The target is the molybdopterin synthase sulfur carrier subunit from Acidobacteriota.

Target sequence: MRVQVLFFGVLRDLVGRASETLELDEDATVADVLEHYQSRIPKIREMLPSLALSVNQHYSGPGAVLGNGDEVALLPPVSGGACR

Starting antibody Fv, numbered sequentially along each chain: VH: DVQLQESGPSLVKPSQTLSLTCSVTGDSVTSVLWSWIRKFPGNRLEYMGYVDIDGDTYYNPSLKSRISITRDTSKNQYYLDLNSVTTEDTATYYCANFNLKYWGQGTLVTVSA VL: DIVLTQSPATLSVTPGNSVSLSCRASQSVSWLLHWYQQKSHESPRLLIKYADVRASGIPSRFRGRGRGTRFRLSINSVETEDFGMYFCQQPVTENLTFGGGTKLEIK

Structure prediction before any mutation:
């Protein structure tokens, strides 16, 4: 199956693109998407604790099962020096 | 189907360099990052470091400057060198992929006079 | 470094009974905790990734839970093939760390 992965904020800069299509095995989960990028871009590991994950614009966990044509967003926190 | 296999000597004398090879099949040493892990007597696991797709490395600070991880893309192999070994470096050494899903079979290296 | 503390160190169980293994982190790892099984003379085997996601081919009797600093691995109806070492592992820092392990042995 094929899914679209969307990259936002600093993750977009780190990956070098706003989106891409991944070919995944049937019954793949959001975790499989995360492992694809972790294996290629080690700096992503440090961002994982703060990432929000979404499937088709709904927040999700790494165990969410994906379907063909699903849209997976990797959403880092809004970063910067701003005091919160 | 990714397979990893460690090779190298099973016995190394103190103060020498421990050198191991990991042979990778089913994937390229340049497509993902690759790791070394060791297991001491008493079942303690220690992550040693990695080499990434650009050839850049990360090393566990406890190994200080004694460790080197390198690769040979033409042979699809990557290597561990651990300098100035002592008996405390006696362990089973594993190569593994980035997410520690695929592991080699492990090779026991004994450091003894 | 993030220290992972596993308890108990040894757990004796009669096959067919259920057990729970504990892993505590010295600081939050959020949902980023993995569990490995290692039997004698074998390489570590990934069981659970991201606290609660079973790896491919892992039986449903293995279940993970937790978030932050407290995590558990449950094994319902332990089978004889389940005896061995169990390790938790965090991938949050580049210096990846493992717990000290829990030995699951036959009572």

Nothing here comes from experiment: all structures and binding effects are computational predictions.

Q: Is the heavy-chain S31P/Y50F/N99W mutant predicted to bind worse than the starting design?

A: Yes, far worse. The original residues only graze the target: heavy-chain Ser31 at target Ser39, heavy-chain Tyr50 at target Pro42 and Arg45, and heavy-chain Asn99 at target Glu35. The mutant has no reliable pose, and we cannot single out one swap.

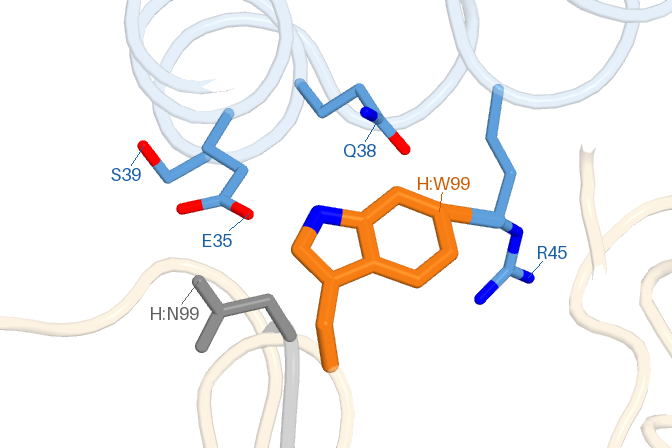
Heavy-chain N99W, with the old side chain gray, the new one orange, and target Glu35, Gln38, Ser39 and Arg45 blue. In every panel, a dashed line is a polar contact in that particular model; the text follows the consensus of the predictions, so the two can differ.

Q: How does predicted affinity change with light-chain W31Y/L32F/Y50W?

A: It falls sharply. Light-chain Trp31 and Leu32 cover target Leu34, Leu48, Pro49, Leu53 and Pro62, while light-chain Tyr50 packs alongside and hydrogen-bonds to target Gln38. No convincing complex emerges, so this hydrophobic surface may need particular shapes.

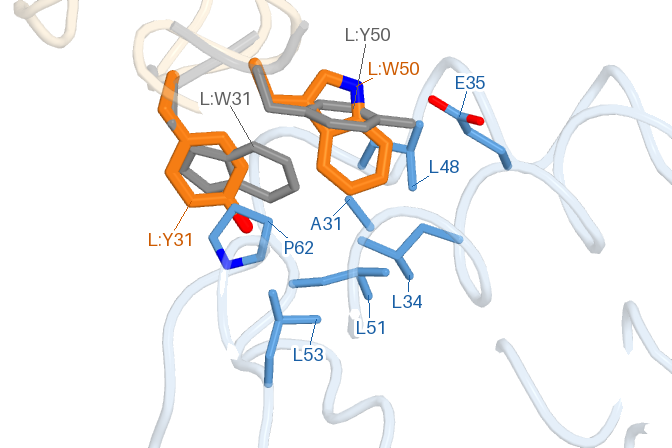
Light-chain Y50W and W31Y near target Leu34, Glu35, Leu53 and Pro62.

Q: Does light-chain S30R/P91I reduce predicted affinity?

A: No, affinity seems to increase, and this becomes the running best. In CDR-L1, Ser30 rests against target Pro49. Arg30 keeps that contact and hydrogen-bonds to the backbone of target Leu48, Pro49 and Leu51, a job that suits a long side chain with several donors. Light-chain Pro91 brushes target Arg45, whereas Ile91 finds no lasting partner. Arginine is the likelier contributor, though neither swap is tested alone.

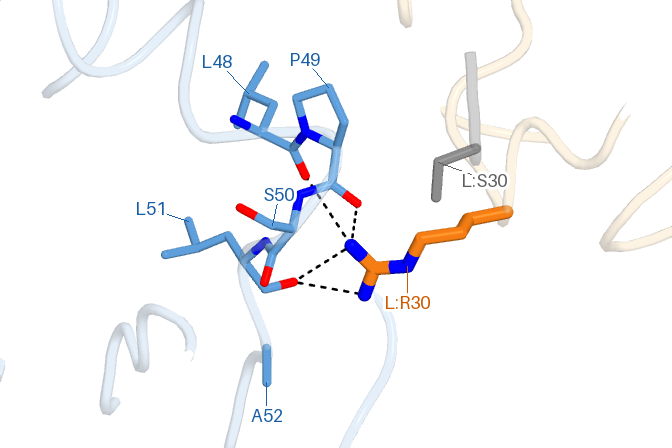
Light-chain S30R beside target Leu48, Pro49 and Leu51.

Q: Is light-chain L32F expected to bind worse than the running best?

A: Yes, worse. Leu32 in CDR-L1 sits against target Leu48 and Pro49. A rigid ring may be too bulky there, but we have no dependable pose to check.

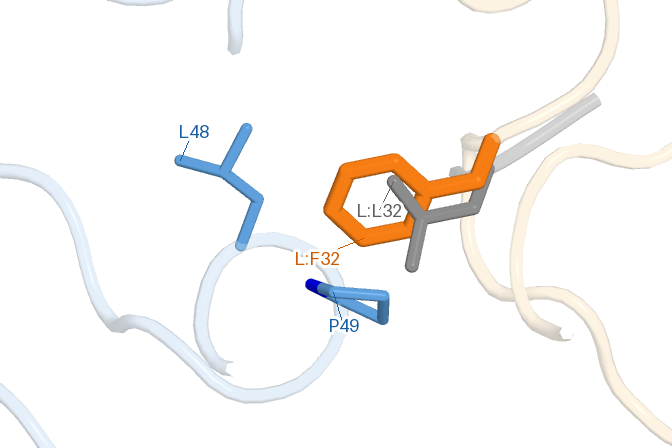
Light-chain L32F with target Leu48 and Pro49.

Q: What happens to predicted affinity with heavy-chain L33W/I53N/N99R?

A: It falls. Heavy-chain Arg99 gains a salt bridge to target Glu35 and a hydrogen bond to target Ser39, and heavy-chain position 33 trades target Arg45 for Pro42. But heavy-chain Asn53 loses the isoleucine's contact with Pro42, heavy-chain Val32 and Phe98 leave Ser39, and light-chain Arg30 stops packing against target Pro49. The lost packing may outweigh the new polar bonds.

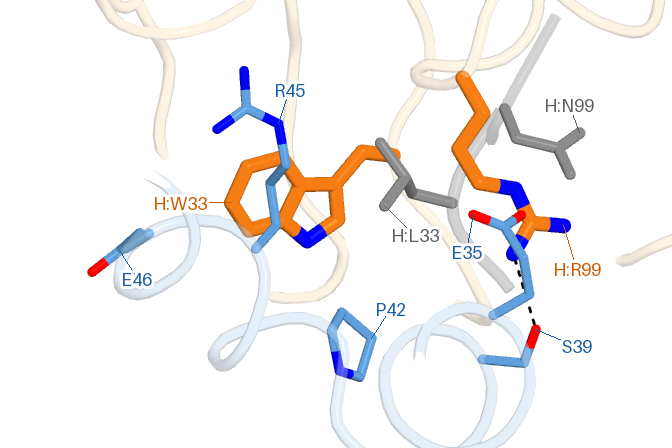
Heavy-chain L33W and N99R near target Glu35, Ser39, Pro42 and Arg45.

Q: Does heavy-chain S31L/F98L with light-chain Y50F reduce predicted affinity?

A: Yes, it seems to drop steeply. Heavy-chain Phe98 leans on target Ser39, and light-chain Tyr50 hydrogen-bonds to target Gln38. Removing the former's ring or the latter's hydroxyl could hurt, but the mutant cannot be placed reliably.

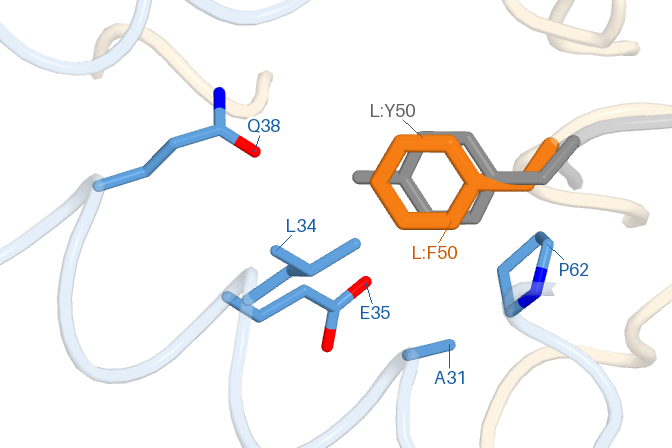
Light-chain Y50F among target Ala31, Glu35, Gln38 and Pro62.

Q: Is heavy-chain I53L with light-chain V92A/E94L predicted to bind worse than the running best?

A: No, it's better, and all three swaps carry forward. In CDR-L3, Glu94 lies near target Glu46, acid beside acid, whereas Leu94 packs against it. Light-chain Tyr50 also gains a hydrogen bond to target Glu35. Meanwhile, heavy-chain position 53 loses target Pro42, and light-chain position 92 now only skims target Pro49. Relief of charge repulsion is a plausible explanation, though it is not isolated.

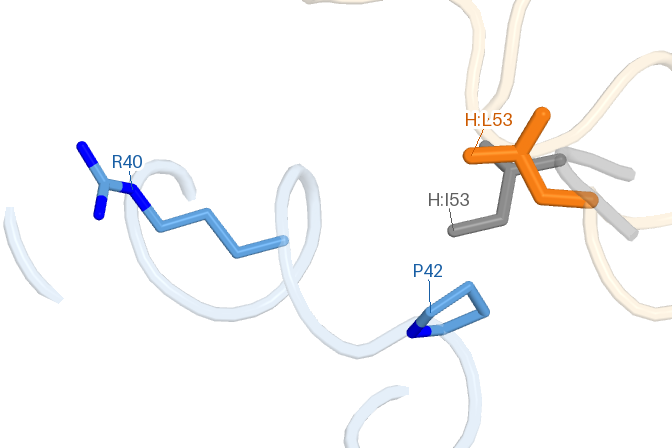
Heavy-chain I53L with target Arg40 and Pro42.

Q: How does predicted affinity respond to light-chain L32D?

A: It falls a long way, and no trustworthy pose remains. Target Leu48 and Pro49 offer leucine a nonpolar surface, which probably cannot repay the cost of stripping water from a carboxylate.

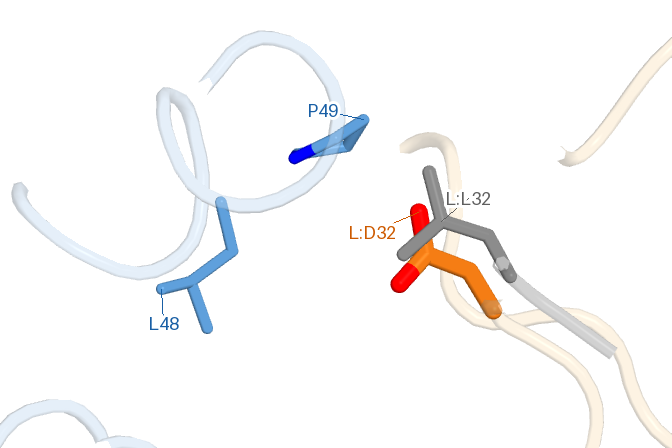
Light-chain L32D beside target Leu48 and Pro49.

Q: Does light-chain Y50M reduce computed affinity?

A: Yes, it seems to decrease. At this CDR-L2 position, methionine keeps the contacts with target Ala31 and Pro62 and reaches target Leu34, but loses tyrosine's hydrogen bonds to target Glu35 and Gln38. A new salt bridge from light-chain Lys49 to target Asp32 apparently does not compensate.

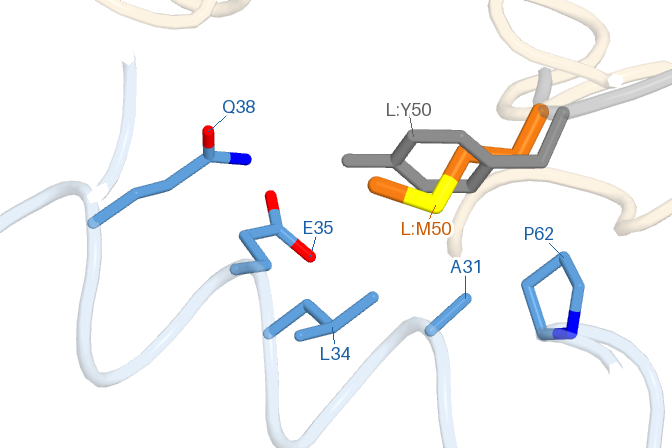
Light-chain Y50M among target Ala31, Leu34, Glu35, Gln38 and Pro62.

Q: Is light-chain W31A predicted to bind worse than the running best?

A: Yes, much worse. The broad indole of Trp31 spans target Leu34, Leu53 and Pro62. A methyl group presumably leaves that patch uncovered, and the mutant finds no convincing placement.

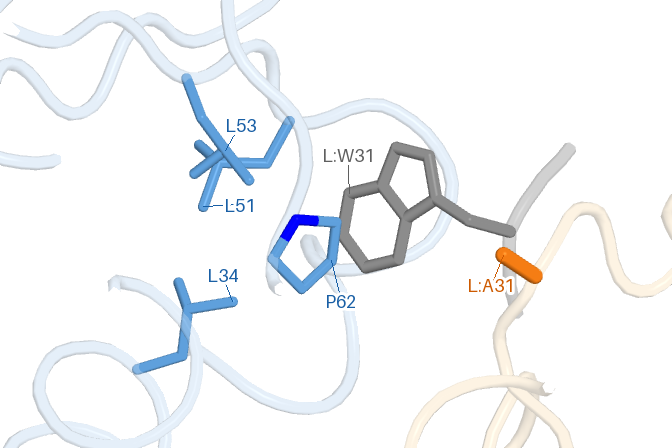
Light-chain W31A with target Leu34, Leu53 and Pro62.

Q: What does light-chain L32I do to predicted affinity?

A: It falls sharply. Isoleucine still meets target Leu48 and Pro49, although light-chain Tyr50 loses its hydrogen bond to target Glu35. Branching nearer the backbone may disturb the fit, but the contacts hardly explain so large a drop.

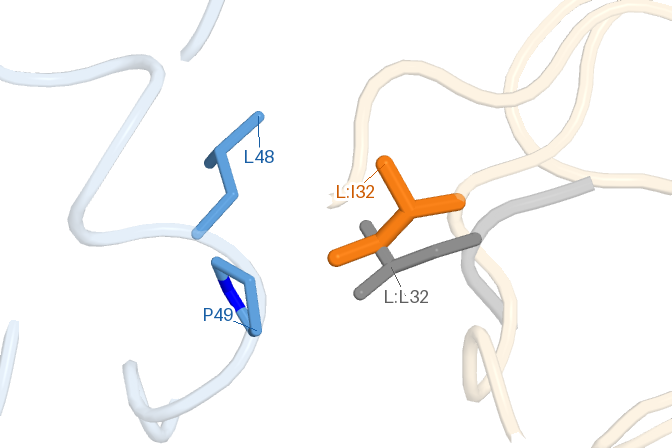
Light-chain L32I next to target Leu48 and Pro49.

Q: Does light-chain L32M/Y50H/A92M reduce modelled affinity?

A: Yes, it seems to decrease greatly. The swaps replace the leucine against target Leu48 and Pro49, shorten the residue bonding to target Glu35 and Gln38, and add bulk near Pro49. With no credible pose, we cannot divide the blame.

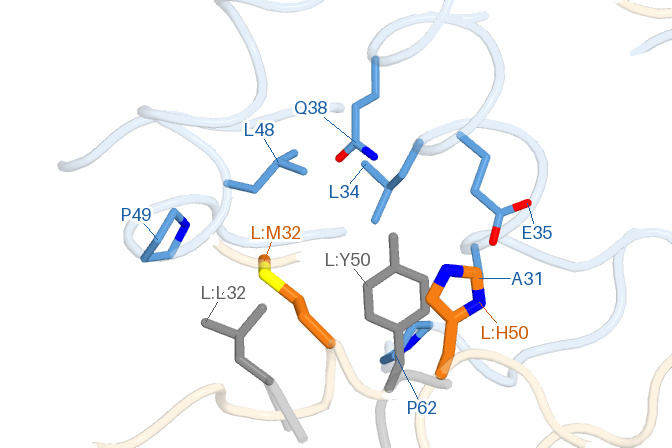
Light-chain Y50H and L32M near target Glu35, Gln38, Leu48 and Pro49.

Q: Is light-chain Y50N expected to bind worse than the running best?

A: Yes, far worse, and its placement is uncertain. Asparagine can form hydrogen bonds, but probably lacks both tyrosine's reach toward target Glu35 and Gln38 and its ring surface for target Ala31 and Pro62.

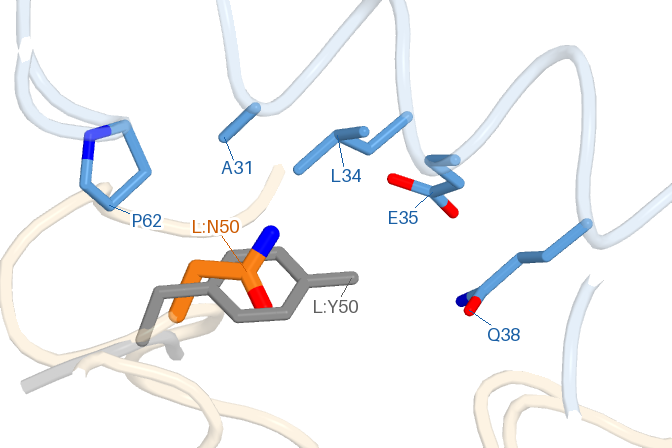
Light-chain Y50N among target Ala31, Glu35, Gln38 and Pro62.

Q: How does predicted affinity change with light-chain L96T?

A: It rises substantially, giving a new running best. Leucine and threonine alike only graze target Arg45 from CDR-L3, so direct contact does not explain the gain. Elsewhere, heavy-chain Tyr50 and Phe98 settle against target Pro42. Phe98 also leaves target Ser39 and exchanges its backbone hydrogen bond to target Arg45 for packing. The smaller residue may let the heavy chain sit differently.

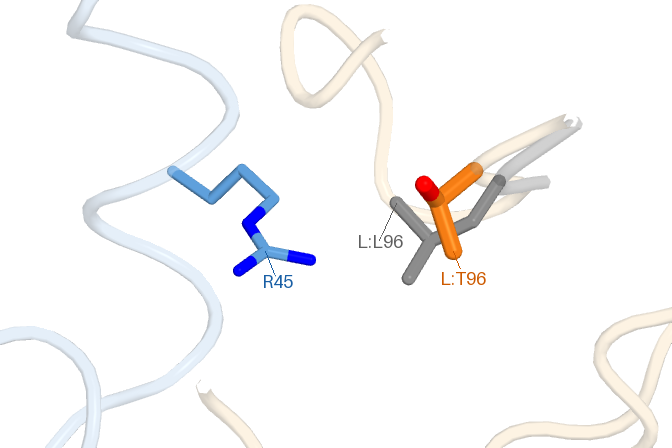
Light-chain L96T near target Arg45, with the old binder laid onto the new pose.

Q: Does heavy-chain F98L reduce predicted affinity?

A: Yes, it seems to fall steeply. Phe98 in CDR-H3 touches target Gln38, Pro42 and Arg45, while leucine retains only Arg45. Heavy-chain Asn99 also loses its bond to the backbone of target Glu35, and light-chain Lys49 and Ile91 lose packing. The ring may therefore steady contacts across both chains.

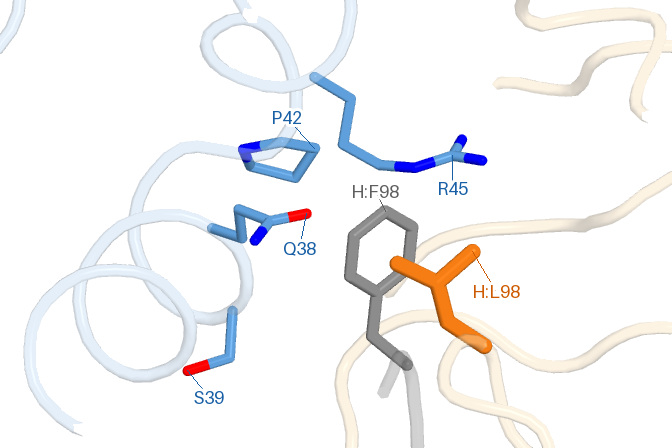
Heavy-chain F98L with target Gln38, Ser39, Pro42 and Arg45.

Q: Is heavy-chain L33A predicted to bind worse than the running best?

A: No, it's better, and the swap is kept. Leu33 in CDR-H1 lies against target Ser39, Arg40 and Pro42, whereas Ala33 makes a backbone-to-backbone hydrogen bond with Ser39. Heavy-chain Val32 gains packing on target Ser39 and Arg40, and heavy-chain Phe98 regains Ser39. Trimming the side chain probably lets the loop approach more closely.

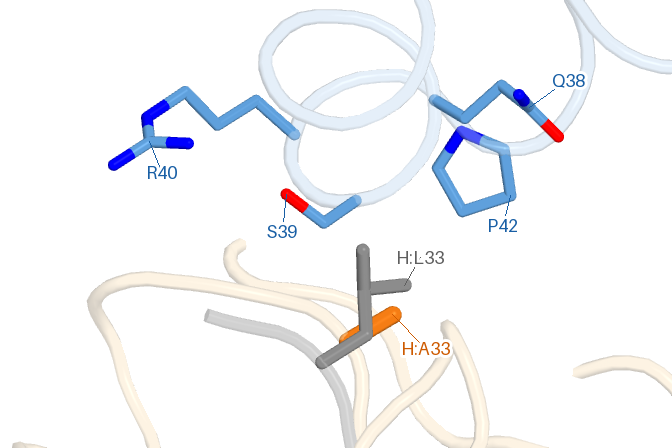
Heavy-chain L33A beside target Ser39, Arg40 and Pro42.

The overall best design carries heavy-chain L33A/I53L and light-chain S30R/P91I/V92A/E94L/L96T. It is predicted to bind far better than the start, with a confidently modelled interface.

Final sequence: VH: DVQLQESGPSLVKPSQTLSLTCSVTGDSVTSVAWSWIRKFPGNRLEYMGYVDLDGDTYYNPSLKSRISITRDTSKNQYYLDLNSVTTEDTATYYCANFNLKYWGQGTLVTVSA VL: DIVLTQSPATLSVTPGNSVSLSCRASQSVRWLLHWYQQKSHESPRLLIKYADVRASGIPSRFRGRGRGTRFRLSINSVETEDFGMYFCQQIATLNTTFGGGTKLEIK

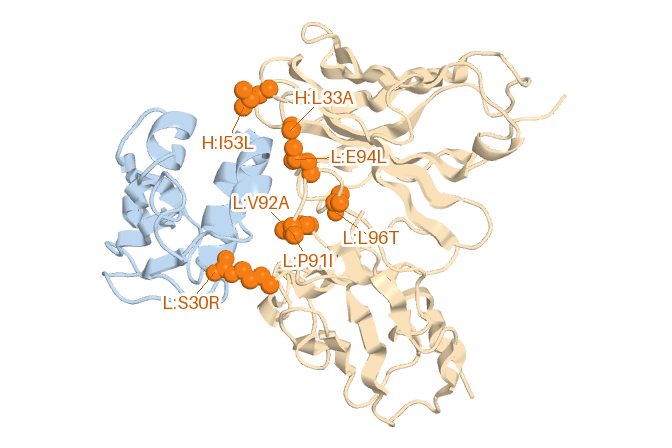
The final complex, with the target pale blue, the binder pale orange, and side chains that differ from the start as orange spheres.

So what does this target want? The predictions favor a closely fitted light-chain core: Trp31 over target Leu34, Leu53 and Pro62, Leu32 against target Leu48 and Pro49, and Tyr50 offering both a ring for packing and a hydroxyl for target Glu35 and Gln38. On the heavy chain, they favor aromatic Phe98 against the target's stretch from Gln38 to Arg45, and a small residue at position 33 whose backbone can reach target Ser39.

Around that core, they favor light-chain Thr96, apparently for indirect reasons. Light-chain Arg30, bonding to the target's backbone, and uncharged light-chain Leu94, beside target Glu46, also look useful, though each arrives with other swaps. The predictions argue against shrinking the three core aromatics, against replacing light-chain Leu32 even with its isomer, and probably against placing an acid near target Glu46.